# Mutating a helical minibinder against the antitoxin YefM

The starting design was a 94-residue minibinder that lay against YefM, an antitoxin from Gammaproteobacteria, mainly through its first and third helices. All structures and binding effects described here were computed, and none was measured in a laboratory.

Target: MRTISYSEARQNLSATMMKAVEDHAPILITRQNGEACVLMSLEEYNSLEETAYLLRSPANARRLMDSIDSLKSGKGTEKDIIE

Starting binder: SRVLDEQLRSLDLMQMVANHMLRKVREDFDLSDPENRELIEDLEELLREIRALKRAIERAKRTGDQRAEAIAFIDFMEIIKKVARLYRRVLAKQ

Co-folded model of the target and the binder:
């Protein structure tokens, strides 16, 4: 995980933004007063929001598990052969 | 704290989904295939990471440590990406 100070981020904001975009990874920005912020690309944020939405609902979690249950067995020769 | 509580709830759901995937792979996939054994190892590691993150979030809640909360958020995002990636790997084995 990349961490930089507020002073470093302020002096190098364009480069910091480019790094977050290029690396597809967030950057932790810290201040001396103990405050911390996360810088991330818009693309990373949108991807996270979409996936996080699916994983915040018990109903959606059940849908994901149902999809897993619908998979043919890795040993599925018995069922696939007959049908 | 509302954000941290939502993260903990989401991690519970991810843990359920990851456990479900692990059971499916262990019980129904061809374990002579090294890719399926690697998938088991990756799912087991994911579950360890989820448990560790839940403990870190619980500590951040107790202390009010904003730096710990930000680190936990970054780790939470990585867990989400790992769950999604493993989910796609499991579905692709059809």
């Amino acid at each position: 995980m990349r961490t930089i100070s507020y002073s470093e981020a302020r002096q190098n904001l364009s480069a910091t933004m480019m790094k977050a975009v290029e690396d597809h990874a967030p950057i932790l920005i810290t201040r001396q007063n103990g405050e911390a912020c996360v810088l991330m690309s818009l693309e990373e944020y949108n991807s996270l929001e979409e996936t996080a939405y699916l994983l915040r609902s018990p109903a959606n979690a059940r849908r994901l598990m149902d999809s897993i249950d619908s998979l043919k067995s890795g040993k599925g020769t018995e069922k696939d052969i007959i049908e | 704290s509302r954000v941290l509580d939502e993260q903990l709830r989401s991690l519970d759901l991810m843990q359920m989904v990851a456990n479900h995937m692990l059971r499916k792979v262990r019980e129904d996939f061809d374990l002579s295939d090294p890719e399926n054994r690697e998938l088991i190892e990756d799912l087991e590691e994911l579950l360890r990471e989820i448990r560790a993150l839940k403990r870190a979030i619980e500590r951040a809640k107790r202390t009010g440590d904003q730096r710990a909360e930000a680190i936990a958020f970054i780790d939470f995002m990585e867990i989400i990406k790992k769950v999604a990636r493993l989910y796609r790997r499991v579905l692709a084995k059809q």

Binder helix 1 followed the target from L55 to G74. Helix 3 crossed the target's strands, passed its helical L48, T51 and A52, and reached I68 and L71. Each mutant was compared with the baseline, the best design up to that point.

## Helix 3 and the target surface from L48 to M65

The first mutant combined D28S and I80D. Binder D28 had made a backbone hydrogen bond with target G74, while I80 rested against target L48, T51 and A52. The pair was predicted to impair binding. S28 hydrogen-bonded to target S73, and D80 kept only T51. A carboxylate probably suited this largely nonpolar patch poorly.

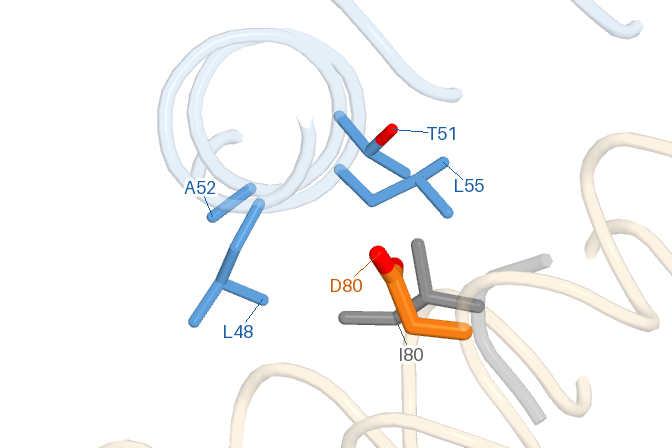
I80D beside target L48, T51, A52 and L55, with the old side chain gray, the new one orange and target residues blue. The close-ups each come from a single predicted structure, whose polar contacts are dashed; only those that persist from model to model count as bonds in the text.

M77T came with V83F. Binder M77 had covered target P26, M40 and L48, and V83 only grazed target L55. This mutant ranked better and became the baseline. T77 retained just L48, but F83 reached target L55 and L64. The ring may have filled space that valine left empty.

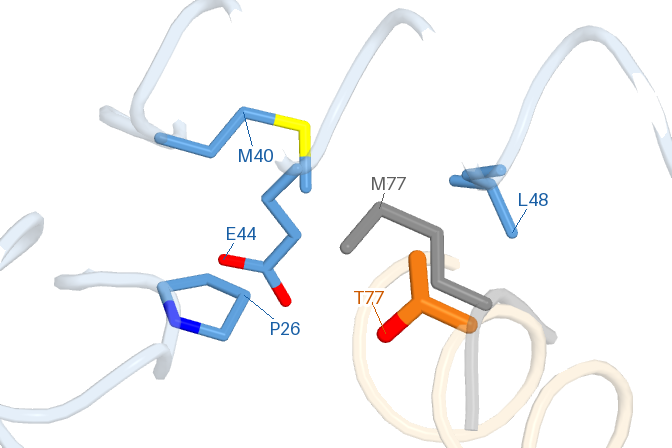
M77T with target P26, M40, E44 and L48.

Next were V17I, at a residue touching target A61, L64 and M65, and T77S, beside target L48. They were predicted to stabilize the complex, and both were kept. Each held the same partners, while binder F76 gained target L48 and F83 lost L64. Isoleucine's extra carbon may have made a snugger fit.

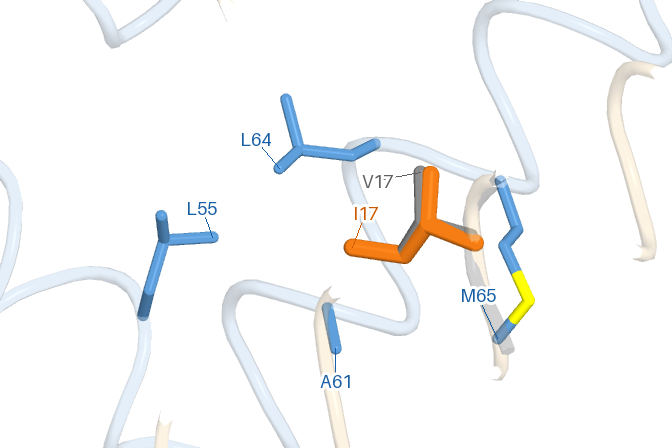
V17I among target L55, A61, L64 and M65.

## Helix 1 near target R56

R9Q and L13K changed an arginine that skimmed target L55, R56 and P58, and a leucine spanning target L55 through P58 plus A61. The mutant came out ahead in the prediction, so both were carried forward. Q9 settled against R56, and K13 kept only L55 and A61. Removing a positive charge beside R56 plausibly helped, although the mutations were not tested separately.

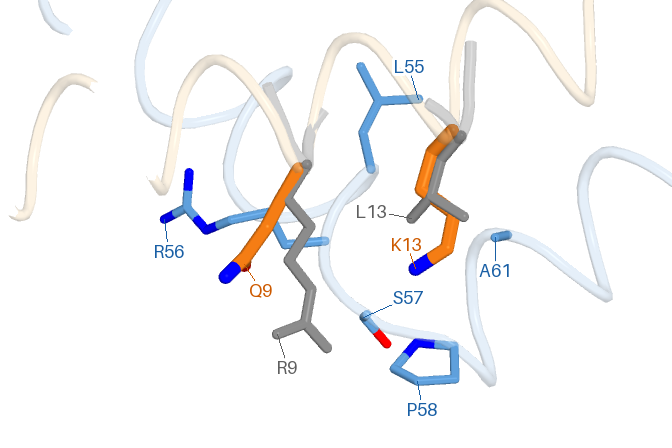
L13K and R9Q with target L55, R56, S57, P58 and A61.

## The nonpolar middle and its borders

I74T was paired with S77T. Binder I74 had sat on target M1, P26, L28 and V38, and S77 on L48. The result ranked worse. T74 lost L28 and T77 added no partner, suggesting that threonine was too short or polar for the patch under position 74.

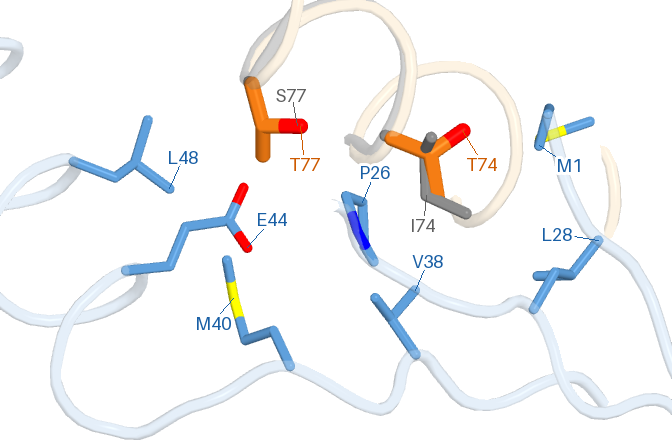
I74T and S77T with target M1, P26, L28, V38, M40, E44 and L48.

I17F and I80V replaced the isoleucines lying against target L64 and M65, and against target L48, T51 and A52, respectively. Together they were predicted to impair binding severely. F17 added target L55 and A61, while V80 lost A52. The ring may have crowded its site, or valine may have underfilled the other.

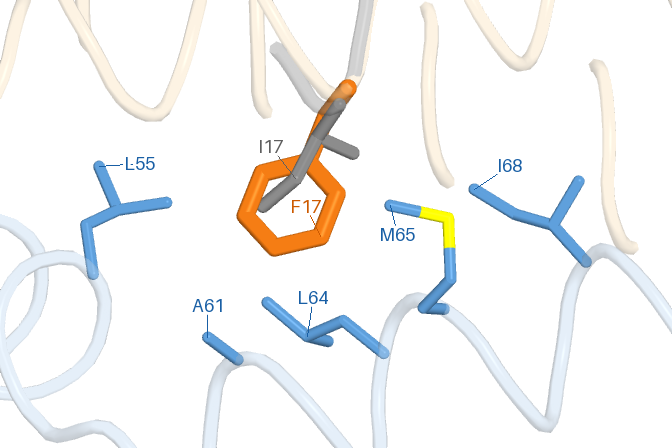
I17F among target L55, A61, L64, M65 and I68.

Another mutant carried H20L and E78V. Binder H20 had touched target M65 and I68 and hydrogen-bonded to D69, while E78 sat near the like-charged target E44. It came out behind in the prediction. L20 kept the nonpolar contacts without the hydrogen bond, and V78 had no stable partner. Losing that bond may have outweighed any relief from repulsion.

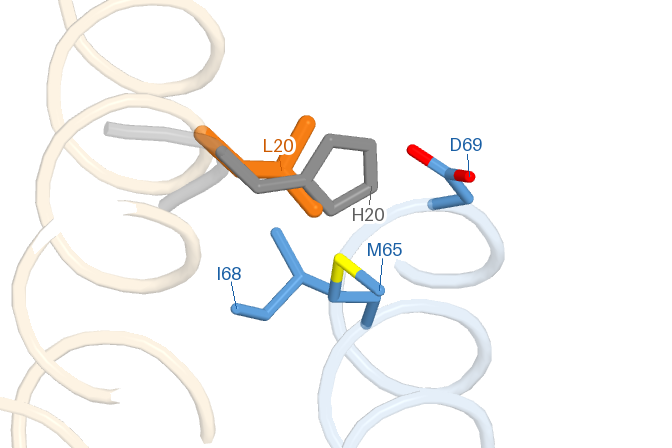
H20L beside target M65, I68 and D69.

E6A and F29L altered binder residues resting on target R56 and L71, respectively. The combination was predicted to destabilize the complex. A6 still touched R56 but offered no complementary charge, and L29, in the binder's loop, no longer held L71. Either loss could have mattered.

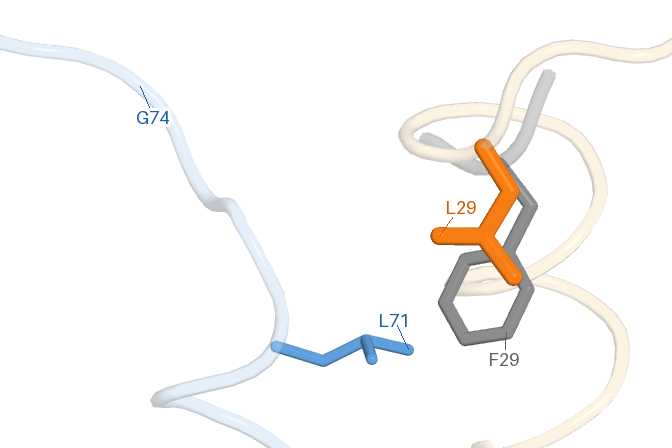
F29L with target L71 and G74.

I80T, again over target L48, T51 and A52, came with L91P, where leucine had met target S67 and L71. This mutant ranked far worse. T80 lost A52, P91 scarcely reached L71, and binder F29 also let go of L71. Proline lacks a backbone NH and may have disrupted the end of helix 3, so threonine's share was unclear.

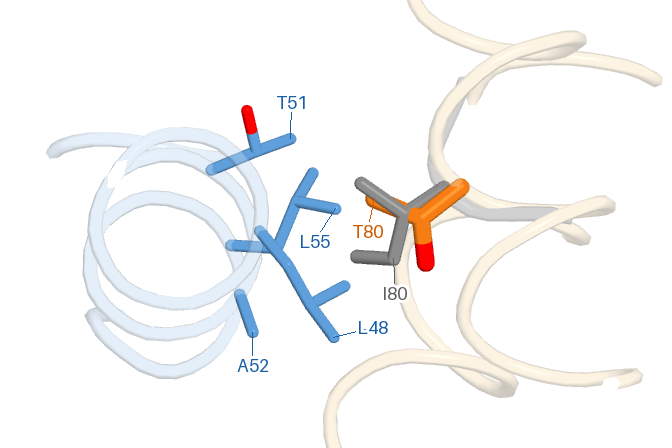
I80T beside target L48, T51, A52 and L55.

I17K and Q66Y replaced the isoleucine against target L64 and M65 and a glutamine that brushed target E35 and A36. The mutant fell far behind in the prediction. It could not be placed reliably on the target, leaving no contacts to interpret. Burying lysine's charge in a nonpolar site was a plausible cause.

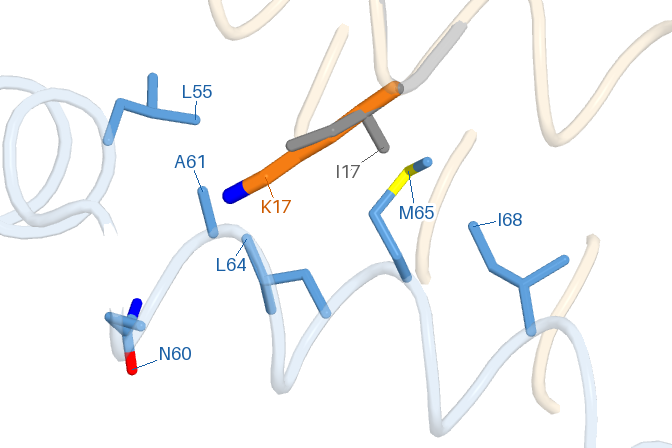
I17K, laid onto the baseline's pose, with target L55, N60, A61, L64, M65 and I68.

## The aromatic residues and the flanks

F29E and F73I removed the binder rings on target L71 and on target V38, M40 and L48, respectively. They were predicted to impair binding. E29 formed a salt bridge with target K72, but I73 retained only V38. The new ion pair apparently could not make up for the lost nonpolar packing.

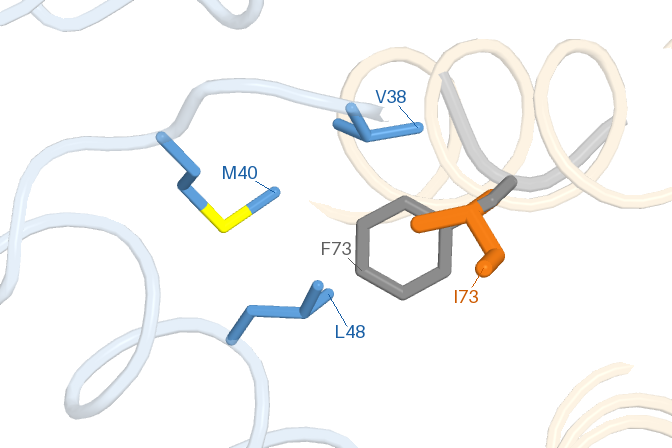
F73I with target V38, M40 and L48.

S10L was combined with F76Q. Binder S10 had hydrogen-bonded to the backbone of target A52, and F76 lay against target L48 and A52. The pair ranked worse. L10 touched A52 and L55 but could not make that bond, and Q76 had no lasting contact. Binder E6 and Q9 also lost target R56, hinting that helix 1 had shifted.

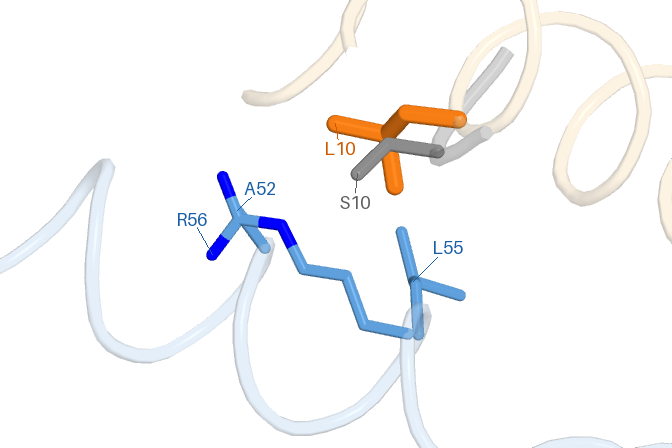
S10L beside target A52, L55 and R56.

M14E changed a residue on target L55, and F73Y added a hydroxyl to the ring over target V38, M40 and L48. The prediction put this mutant behind. Y73 kept its partners and hydrogen-bonded to target E49, while E14 stayed on L55 and binder S10 lost its bond to target A52. A charge against leucine seemed the likelier liability.

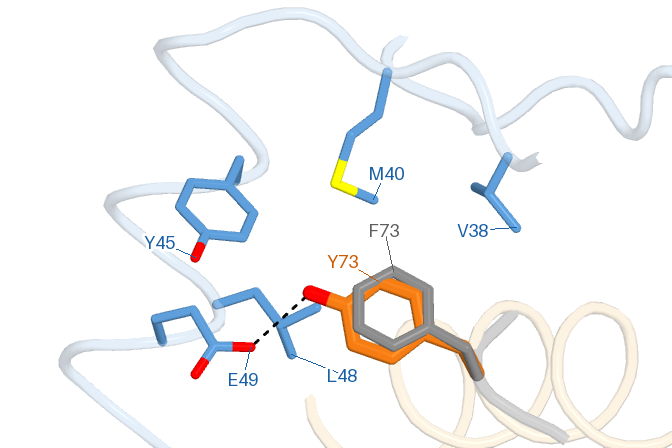
F73Y with target V38, M40, Y45, L48 and E49.

S10Q and R67S replaced the serine bonded to target A52 and an arginine lying on target A36. They were predicted to destabilize the complex greatly. Q10 preserved the bond, but S67 hardly reached the target, and binder Q9, A70 and F76 lost target R56, A36 and A52, respectively. Position 10 may have lacked room, or the strand contact may have needed a long side chain.

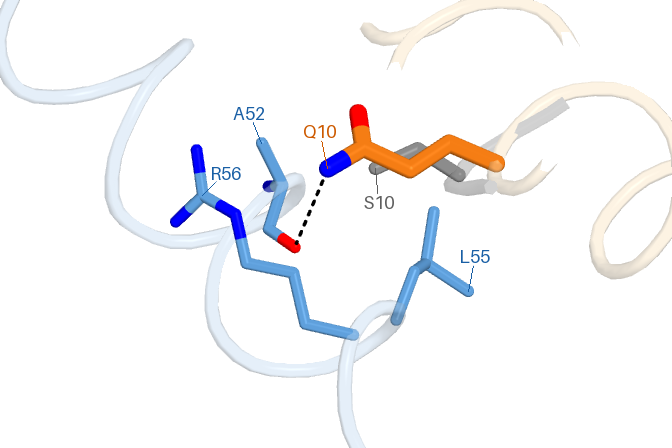
S10Q beside target A52, L55 and R56.

## Around target M1, L55 and R56

Q9R restored arginine where glutamine had touched target R56, alongside I71K, where isoleucine had touched target M1. This mutant ranked worse. K71 still met M1, and R9 put a like charge near R56. Repulsion there would fit the earlier R9Q result, though lysine may also have contributed.

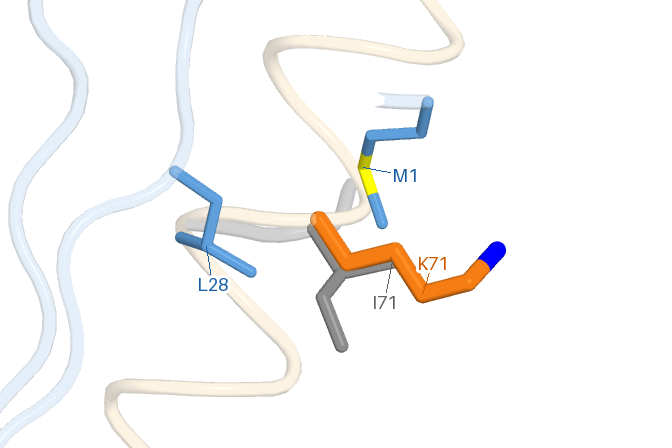
I71K with target M1 and L28.

K13G was paired with D75L. Binder K13 had leaned on target L55 and A61, and D75 only just reached target M1. The pair was predicted to improve binding and was kept. Neither new residue made much contact, but binder S10 gained a hydrogen bond to target R56, V90 and L91 regained target I68, and L91 lost L71. The binder may have reseated slightly, though the contacts did not clearly explain the gain.

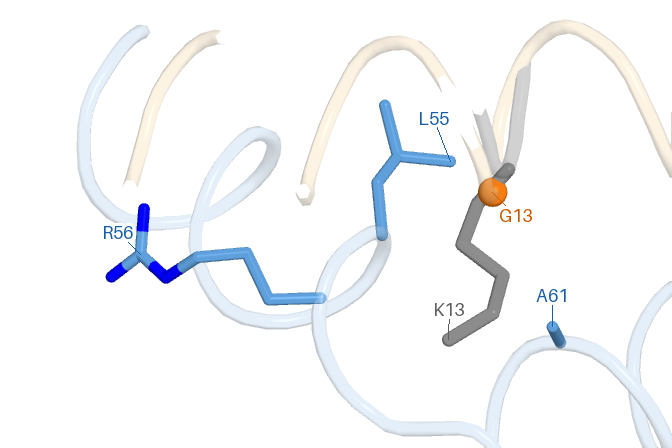
K13G with target L55, R56 and A61.

## The whole interface

The best design carried R9Q, L13G, V17I, D75L, M77S and V83F. It ranked far better than the start, with a confidently predicted interface.

Final binder: SRVLDEQLQSLDGMQMIANHMLRKVREDFDLSDPENRELIEDLEELLREIRALKRAIERAKRTGDQRAEAIAFILFSEIIKKFARLYRRVLAKQ

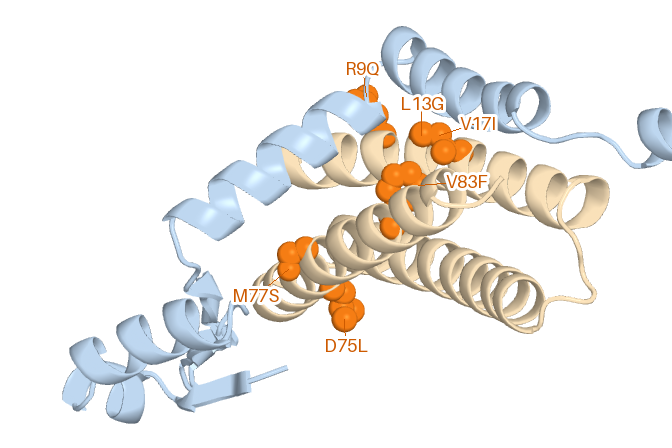
The final complex, with the target pale blue, the binder pale orange and side chains that differ from the start as orange spheres.

Because mutations came in pairs, preferences at single positions remained inferences. The predictions favored a largely nonpolar helix 3: I74 and F73 over the target's strands, F76 and I80 around target L48 and A52, and F83 on target L55. On helix 1 they favored a medium-sized aliphatic residue at 17, against target L64 and M65, and M14 on target L55. Binder F29 covered target L71, while Y87 and L91 met target I68. Positions 13 and 77 did well with small side chains.

The favored polar contacts were binder S10 with target A52 and R56, and H20 with target D69. The salt bridge from binder K81 to target E44 was present in both the starting and final designs but went untested. The predictions argued against positive charge at binder position 9, charges at 14, 17 or 80, bulk at 10 or 17, shorter side chains at 67, 73, 74 or 80, and proline near the end of helix 3.